Student: How does a binder hold a surface where greasy side chains lie among charges of both signs? The target is the toxin RelG, from the Terrabacteria group, and the binder is a nanobody, numbered sequentially along its chain.

Target sequence: MTRKVILSRAVDRWLRKADARVARNIRDAIRWIAAAENPRVKGKALTGNLAGLWRYRVGDYRIVCRLDDAELMVLVLRVEHRSNVYRASRNQDSS

Starting nanobody: QWQLVESGGGLVQAGGSLRLSCTASGFTVDDALIGWYRQTAGNEREWVAFITYNGVIGYADSVKGRFTISRDNAKNTVYLQMNSLKPEDTAVYYCAARPDDERDIARFRRYWGQGTPVTVSS

Here is the predicted structure of the unmutated complex.
């Protein structure tokens, strides 16, 4: 049972511009999340104003997504480099 | 303010067709994940179809080959063409949107319309 992968416009654009090796690694991680029986075993549930979202680490990057079991979807909302924490924290929890 | 308004529901005989419309205001339908859902009394809402900003489409197995989702950006409207209707398709149909807003990533919430009832008689 494989989940449908839905990329946000920002993630889709980011992947098209990213270095080919980085983009491949991110897509491979997304593919694993979509196909895993329980993707939550390797992810980290976010808290605070990000509650309901899940984060996955891929090298120096993090994938933020929503796992929708009822609709069999993974909504990939953000890919960010670990060093961008300060810029990203203005509108969401940083931890 | 983001809003969705469904229309086009009604009573139809089995084997018939209906086209549902979902008109958005406050955002453009080509900047959102738009889905159709349906609900029968006493049950949870069931996903039916979606369309993404770049035109990726999906259908639930129960409606594949009978229902078609489409989008008219000029009218800011998403349609659900429902053909070969069965009594089992009787439900209140809802459209929902997840606008693709990077600043609202923490919420990425689904916004719902009011629903449009569909009854398929045998």
């Amino acid at each position: 049972m494989t989940r449908k992968v839905i990329l946000s416009r920002a993630v889709d654009r980011w992947l098209r511009k990213a270095d080919a090796r980085v983009a491949r690694n991110i897509r491979d991680a997304i593919r694993w999340i979509a196909a895993a029986e329980n993707p939550r075993v390797k992810g980290k549930a976010l808290t605070g104003n990000l509650a309901g979202l899940w984060r996955y680490r891929v090298g120096d990057y993090r994938i933020v997504c929503r796992l929708d079991d009822a609709e069999l979807m993974v909504l990939v909302l953000r890919v960010e480099h670990r060093s961008n924490v300060y810029r990203a924290s203005r509108n969401q929890d940083s931890s | 303010q983001w809003q969705l308004v469904e229309s086009g529901g009604g009573l139809v005989q089995a084997g018939g067709s209906l086209r549902l419309s979902c008109t958005a205001s406050g955002f453009t339908v080509d900047d959102a994940l738009i889905g159709w859902y349906r609900q029968t009394a006493g049950n949870e809402r069931e996903w039916v179809a979606f369309i993404t900003y770049n035109g990726v489409i999906g259908y639930a197995d129960s409606v594949k080959g009978r229902f078609t989702i489409s989008r008219d950006n000029a009218k800011n409207t998403v349609y659900l063409q429902m053909n070969s209707l069965k009594p089992e398709d009787t439900a209140v149909y809802y459209c929902a949107a997840r606008p693709d807003d990077e600043r609202d990533i923490a919420r990425f919430r689904r916004y719902w319309g009011q629903g449009t009832p569909v009854t398929v008689s045998s």

Tutor: It has to cover the hydrocarbon while giving nearby charges a partner or access to water. All structures and binding effects here are computed, and none is measured.

At the start, the binder's Trp47, Phe50 and Thr52 cover a patch around target Ile6 and Met73, while its CDR3 residues Ile105 and Phe108 cover target Leu75 and Leu77. Binder Asp31 pairs with target Arg9, and binder Arg98 and Arg110 with target Asp68. This design is our first reference, and any variant that beats the reference replaces it.

Student: In the first round, Y53D with R98Y would impair recognition of the target. True?

Tutor: True, recognition is predicted to suffer. Binder Tyr53 lies against target Arg9 and hydrogen-bonds to Asp12, while binder Arg98 bridges to Asp68. The variant has no reliable pose, but an acid beside Asp12 and a missing salt bridge could both hurt.

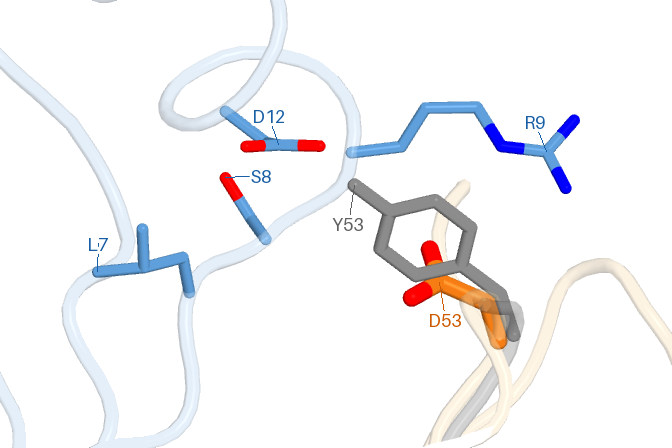
Y53D is overlaid on the reference pose near target Arg9 and Asp12, with the old side chain gray, the new one orange and target residues blue. Dashes in these pictures mark polar contacts in a single prediction; some don't hold up in repeat predictions, and the text doesn't count them.

Student: After Y53A and R103L, how well does this binder bind?

Tutor: Less well than before, by prediction. No dependable placement emerges. Binder Arg103 has no steady contact to lose, so suspicion falls on removing the ring that covers target Arg9 and Asp12.

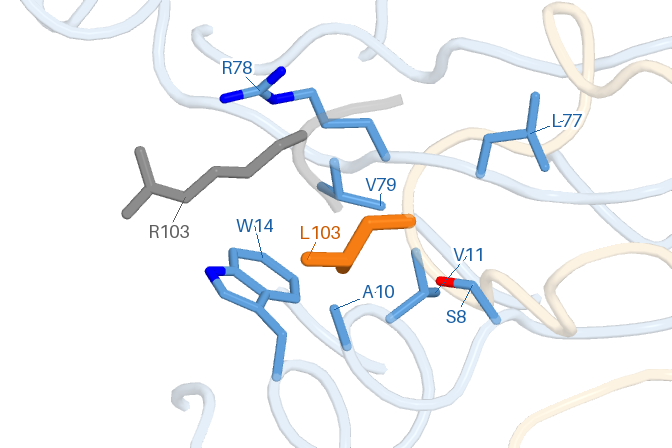
R103L is overlaid on the reference pose near target Ala10, Trp14 and Arg78.

Student: If we make R98T and I105Q, do we lose affinity?

Tutor: Yes, predicted affinity falls. Threonine cannot replace the salt bridge to target Asp68, and glutamine brings a polar amide where isoleucine meets target Leu77 and Arg78. Either might matter, though the new pose is uncertain.

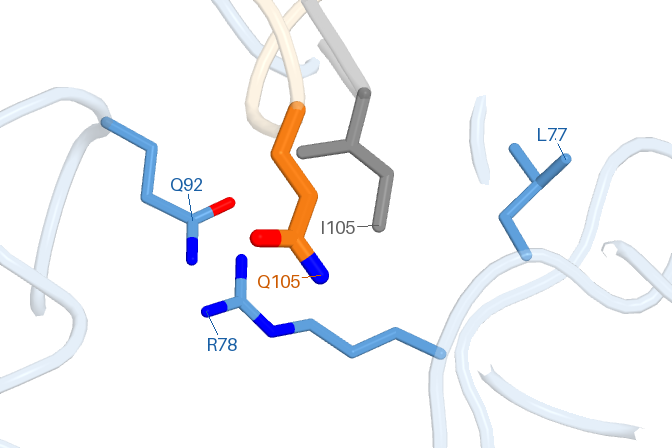
I105Q is overlaid on the reference pose near target Leu77 and Arg78.

Student: Consider R98V with R107G. Does it raise, lower, or preserve binding?

Tutor: It lowers computed binding. Binder Arg107 has no lasting partner, whereas valine at 98 gives up the charge facing target Asp68. Glycine might also loosen CDR3, but there is no trustworthy structure to check.

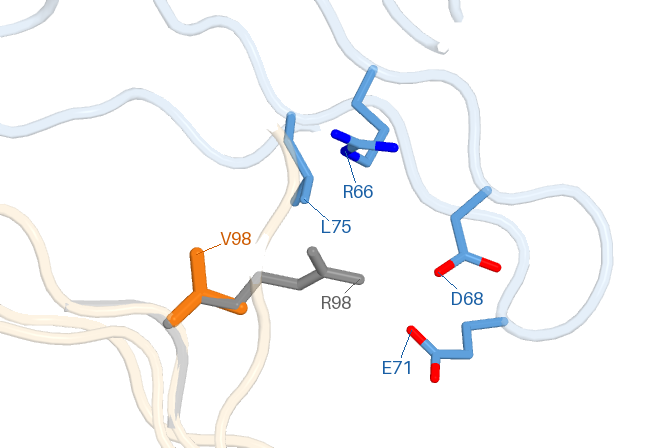
R98V is overlaid on the reference pose near target Arg66, Asp68 and Leu75.

Student: Would you tag the D30T and Y53W variant better, worse or a tie?

Tutor: Better, as predicted binding goes, and it becomes the reference. In CDR2, Trp53 gives up tyrosine's contacts with target Asp12, but spreads over Ile6, Ser8 and Arg9 and hydrogen-bonds to the Leu7 backbone. An indole, with its broad face and NH donor, plausibly suits this end of the target strand. Binder Thr30 keeps the backbone hydrogen bond to target Arg9, and binder Phe108 now touches Asp68. The contacts point toward tryptophan, though neither mutation is tested alone.

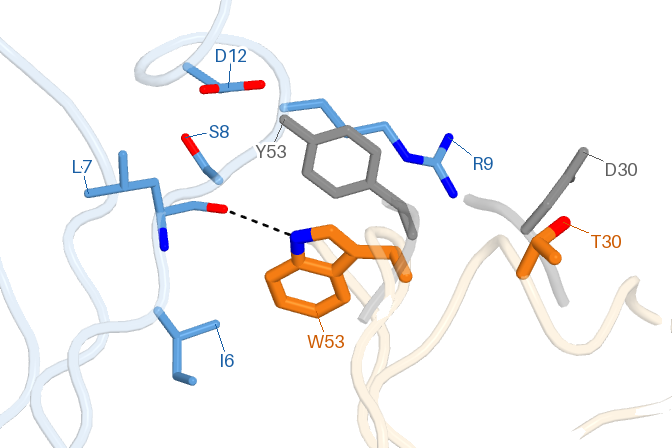
Y53W and D30T are shown with target Ile6, Leu7, Ser8, Arg9 and Asp12.

Student: T30Y with R98G would impair recognition. True?

Tutor: True, and the predicted loss is large. In this reference, binder Arg98 pairs with both target Asp68 and Glu71, which glycine cannot do. Binder Thr30 holds Arg9 through a backbone hydrogen bond, and with the pose unresolved, tyrosine's effect is unclear.

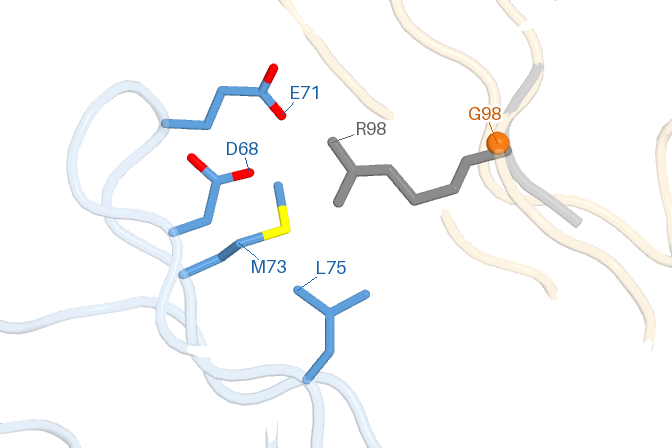
R98G is overlaid on the reference pose near target Asp68 and Glu71.

Student: How well does it bind after R103Y and A106F?

Tutor: Probably less well, the predictions say. Binder Ala106 nestles against target Leu50 and Leu53 and makes a backbone hydrogen bond to Arg66. A rigid ring may fit poorly there, but the variant cannot be placed reliably, and binder Tyr103 may contribute too.

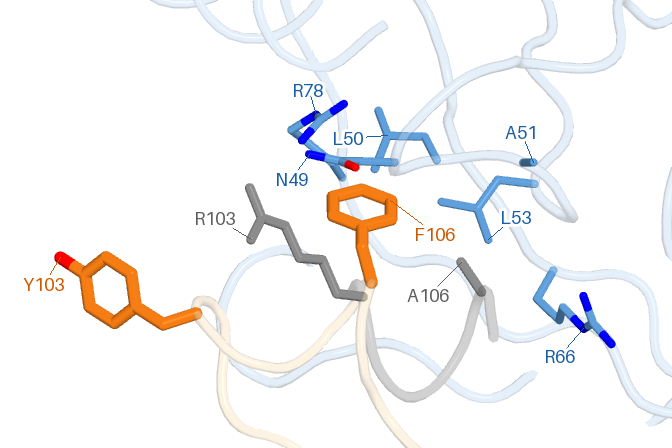
A106F and R103Y are overlaid on the reference pose near target Leu50, Leu53, Arg66 and Arg78.

Student: Do R98E and R107S cost us affinity?

Tutor: Yes, affinity is expected to fall. Glutamate puts a negative charge where arginine pairs with target Asp68 and Glu71, while binder Arg107 has no steady contact. Repulsion is a reasonable inference, without a settled pose to confirm it.

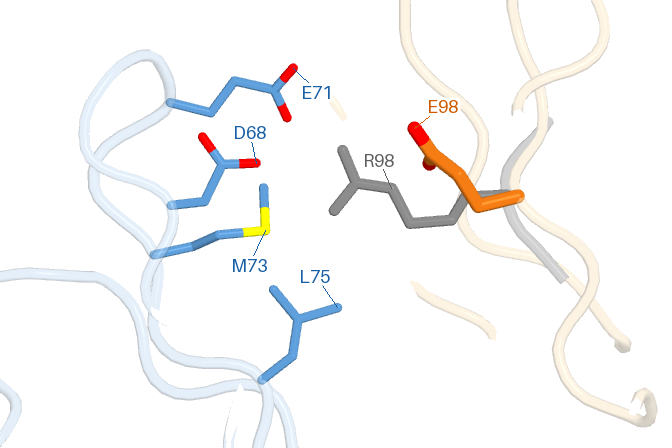
R98E is overlaid on the reference pose near target Asp68 and Glu71.

Student: Take R98K with A106L. Is binding raised, lowered or preserved?

Tutor: Lowered sharply in the prediction. Lysine keeps the charge but lacks arginine's forked group for engaging target Asp68 and Glu71, and branched leucine may crowd target Leu50 and Leu53. No convincing complex emerges, so the blame cannot be divided.

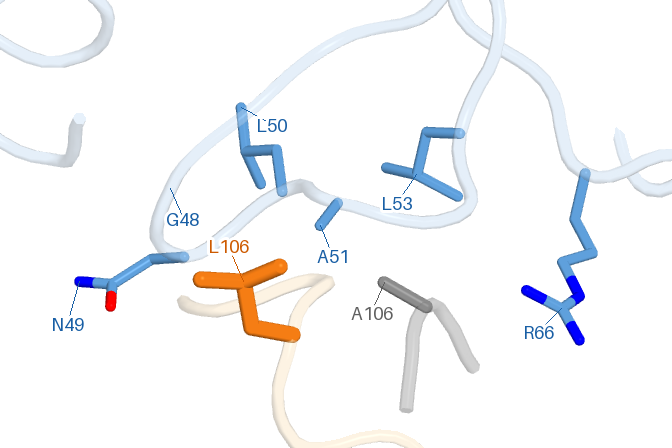
A106L is overlaid on the reference pose near target Leu50, Leu53 and Arg66.

Student: Better, worse or tie for V56Y with R98P?

Tutor: Worse, by a wide computed margin. Binder Val56 rests on target Ile6, where tyrosine may be too bulky. Proline removes the charge at 98 and constrains the CDR3 backbone. Both explanations are tentative because the pose is unreliable.

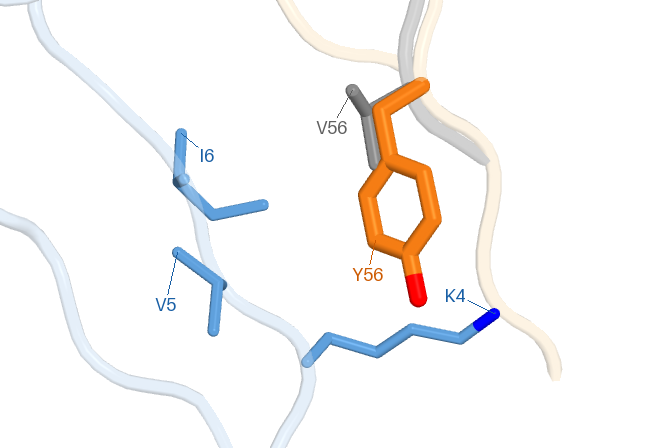
V56Y is overlaid on the reference pose near target Lys4, Val5 and Ile6.

Student: I105L with F108S would impair recognition. True?

Tutor: Not true; predicted recognition improves greatly, and both mutations join the reference. Binder Leu105 keeps isoleucine's contacts with target Leu75 and Leu77 but leaves Arg66. Binder Ser108 still touches Arg66, without the old ring's contact with Asp68. Perhaps leucine fits the greasy strand better, while a small hydroxyl side chain suits those charges better than a phenyl ring.

Elsewhere, binder Trp47 gains target Leu72, binder Val56 gains Lys4, and binder Arg98 loses its bridge to Glu71. That bridge therefore looks dispensable.

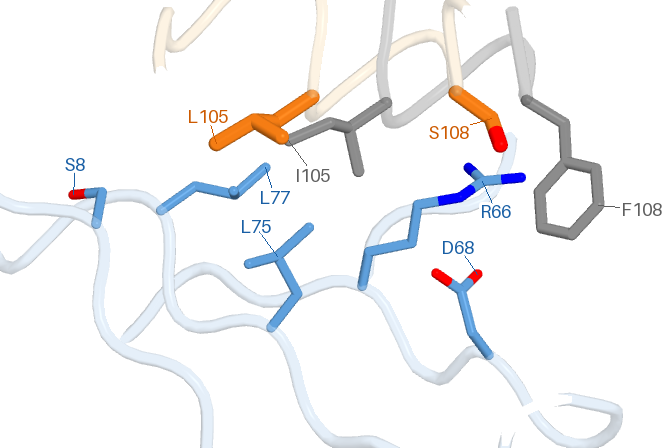
I105L and F108S are shown with target Arg66, Asp68, Leu75 and Leu77.

Student: After T52S and N54H, how well does it bind?

Tutor: Better than before, by prediction, so this is the new reference. Binder Ser52 keeps threonine's contact with target Ile6. Binder Asn54 has no steady partner, but His54 reaches target Arg9 and Asp12, where a polar ring may suit the mixed charges. Binder Asp31, Phe50 and Asp100 also gain packing, although binder Ile57 loses a backbone hydrogen bond to target Lys4. The credit belongs to the pair.

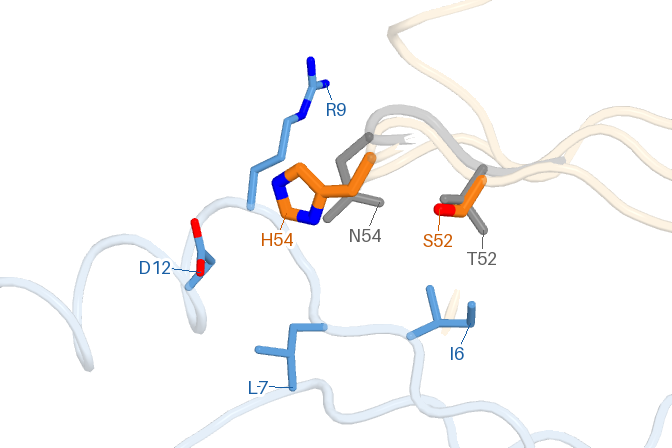
N54H and T52S are shown with target Ile6, Leu7, Arg9 and Asp12.

Student: If we make S52N and R98I, do we lose affinity?

Tutor: Yes, modelled affinity falls steeply. Binder Asn52 still touches target Ile6, but binder Ile98 makes no stable contact, so its bridge to Asp68 is gone. Binder Trp53, His54 and Asp100 also lose some packing, suggesting that the disturbance spreads.

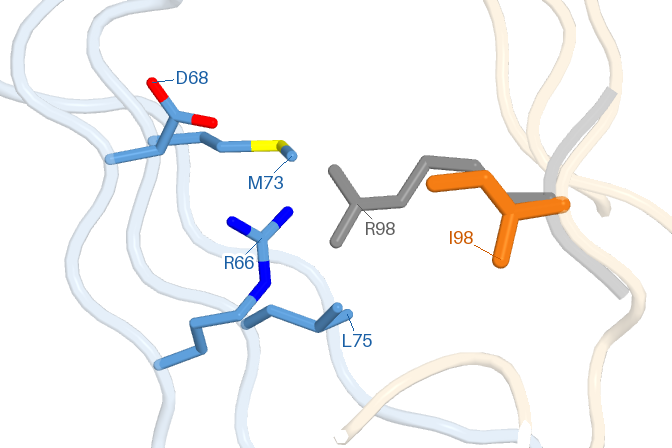
R98I is shown with target Arg66, Asp68, Met73 and Leu75.

Student: Consider R98H with S108E. Does it raise, lower, or preserve binding?

Tutor: It lowers predicted binding a great deal. Binder His98 fails to keep the bridge to target Asp68. Binder Glu108 replaces serine's hydrogen bond to target Arg66 with a salt bridge, but also sits near Asp68. That acid thus loses a partner and gains a like charge, which may outweigh the new pairing.

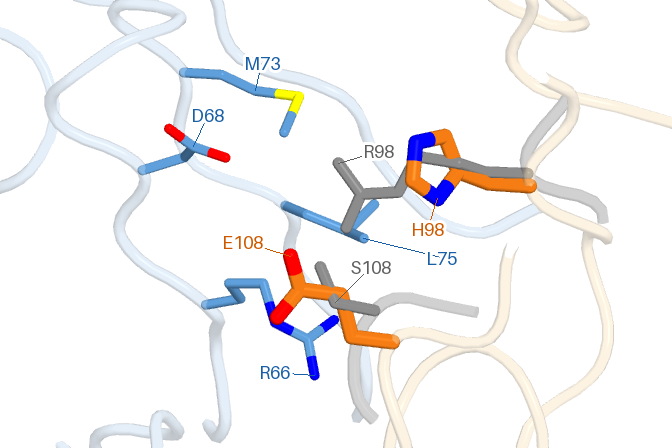
S108E and R98H are shown with target Arg66 and Asp68.

Student: Which tag fits S52R with D100N: better, worse or tie?

Tutor: Worse, with a large predicted drop. Binder Asp100 holds target Arg9 by a salt bridge and a hydrogen bond to its backbone, and neutral asparagine cannot keep the bridge. Arginine may also overfill serine's place beside target Ile6. The variant's own contacts are too uncertain to read.

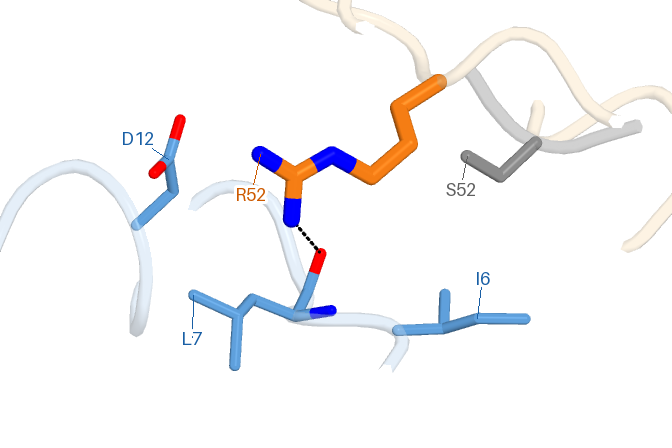
S52R is shown with target Ile6, Leu7 and Asp12.

Student: D31T with G58E would impair recognition. True?

Tutor: True, computed recognition is badly impaired. Binder Thr31 still touches target Arg9 but loses the salt bridge. Binder Glu58 presses on target Lys4, which glycine only grazes, and binder Val56 loses that lysine. The pose shifts, with binder Glu102 trading target Arg78 for Arg13. The new contacts apparently fail to repay the old ones.

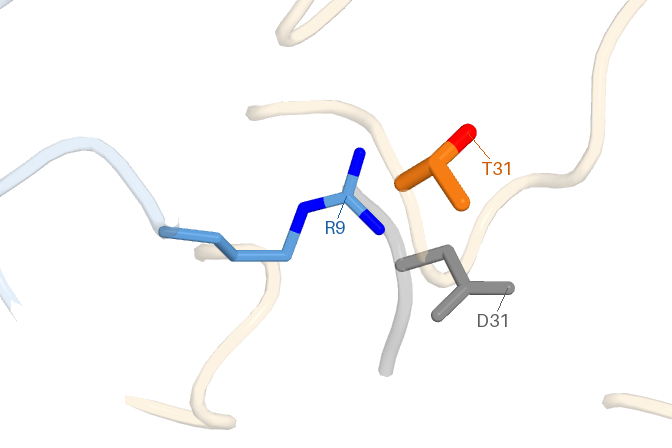
D31T is shown with target Arg9.

Student: How well does it bind after F50I and I57A?

Tutor: Far less well, the predictions say. Binder Phe50 spans target Lys4, Ile6, Glu71 and Met73, whereas isoleucine reaches only Met73. Binder Ala57 gains a backbone hydrogen bond to Lys4, but neighboring Val56 loses Ile6. This patch seems to need the ring's breadth as well as its greasiness.

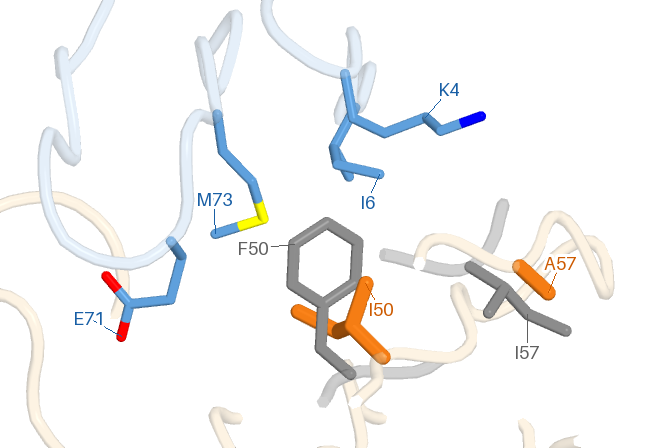
F50I and I57A are shown with target Lys4, Ile6, Glu71 and Met73.

Student: With L105M and A106E, do we lose affinity?

Tutor: No, predicted affinity is about the same, and the reference stays. Binder Met105 keeps target Leu75 and Leu77, adding Ser8 and a backbone hydrogen bond to Arg66. Binder Glu106 adds packing and a salt bridge to target Arg78, so this position can accept a larger side chain. Meanwhile, binder Glu102 loses its packing on Arg78 and binder Ser108 its hydrogen bond to Arg66. The gains and losses may cancel.

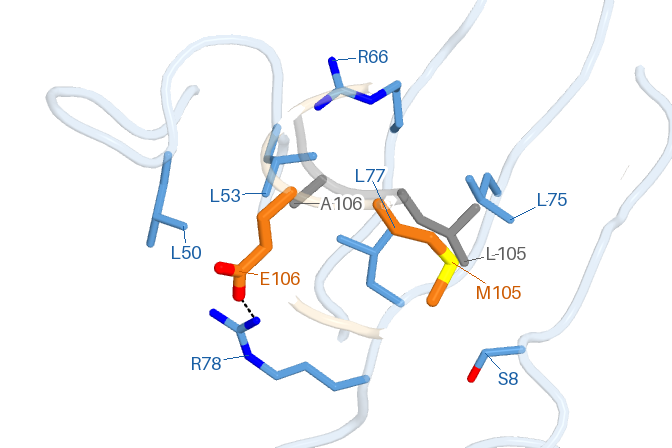
A106E and L105M are shown with target Leu50, Leu53, Arg66, Leu75, Leu77 and Arg78.

Student: Which design ranks best overall?

Tutor: The one carrying D30T, T52S, Y53W, N54H, I105L and F108S. It has a confidently modelled interface and is predicted to bind far better than the start.

Its sequence: QWQLVESGGGLVQAGGSLRLSCTASGFTVTDALIGWYRQTAGNEREWVAFISWHGVIGYADSVKGRFTISRDNAKNTVYLQMNSLKPEDTAVYYCAARPDDERDLARSRRYWGQGTPVTVSS

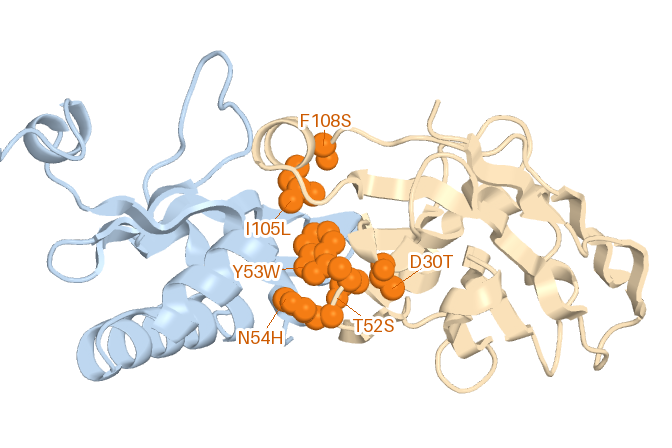
The whole final complex has the target pale blue, the binder pale orange and the side chains that differ from the start as orange spheres.

Student: So what does this target want from a binder?

Tutor: The predictions favor broad aromatic rings over the target's strands: binder Phe50 on Ile6 and Met73, and binder Trp53 along Ile6 to Arg9, hydrogen-bonding to the backbone. Beside them, they favor small Ser52 together with His54. In CDR3, they favor leucine at 105 on target Leu75 and Leu77, combined with a small polar residue at 108 beside Arg66. The binder's framework Tyr37 and Trp47, along with Arg110, attend to target Glu71.

Around that core, they favor matched charges, with binder Asp31 and Asp100 on target Arg9, and binder Arg98 on target Asp68. Every round replacing Arg98 ranks lower, even with lysine, although each includes a second mutation. With the same caution, the predictions argue against removing the rings at 50 and 53, neutralizing the acids that face target Arg9, or placing an acid beside target Asp68.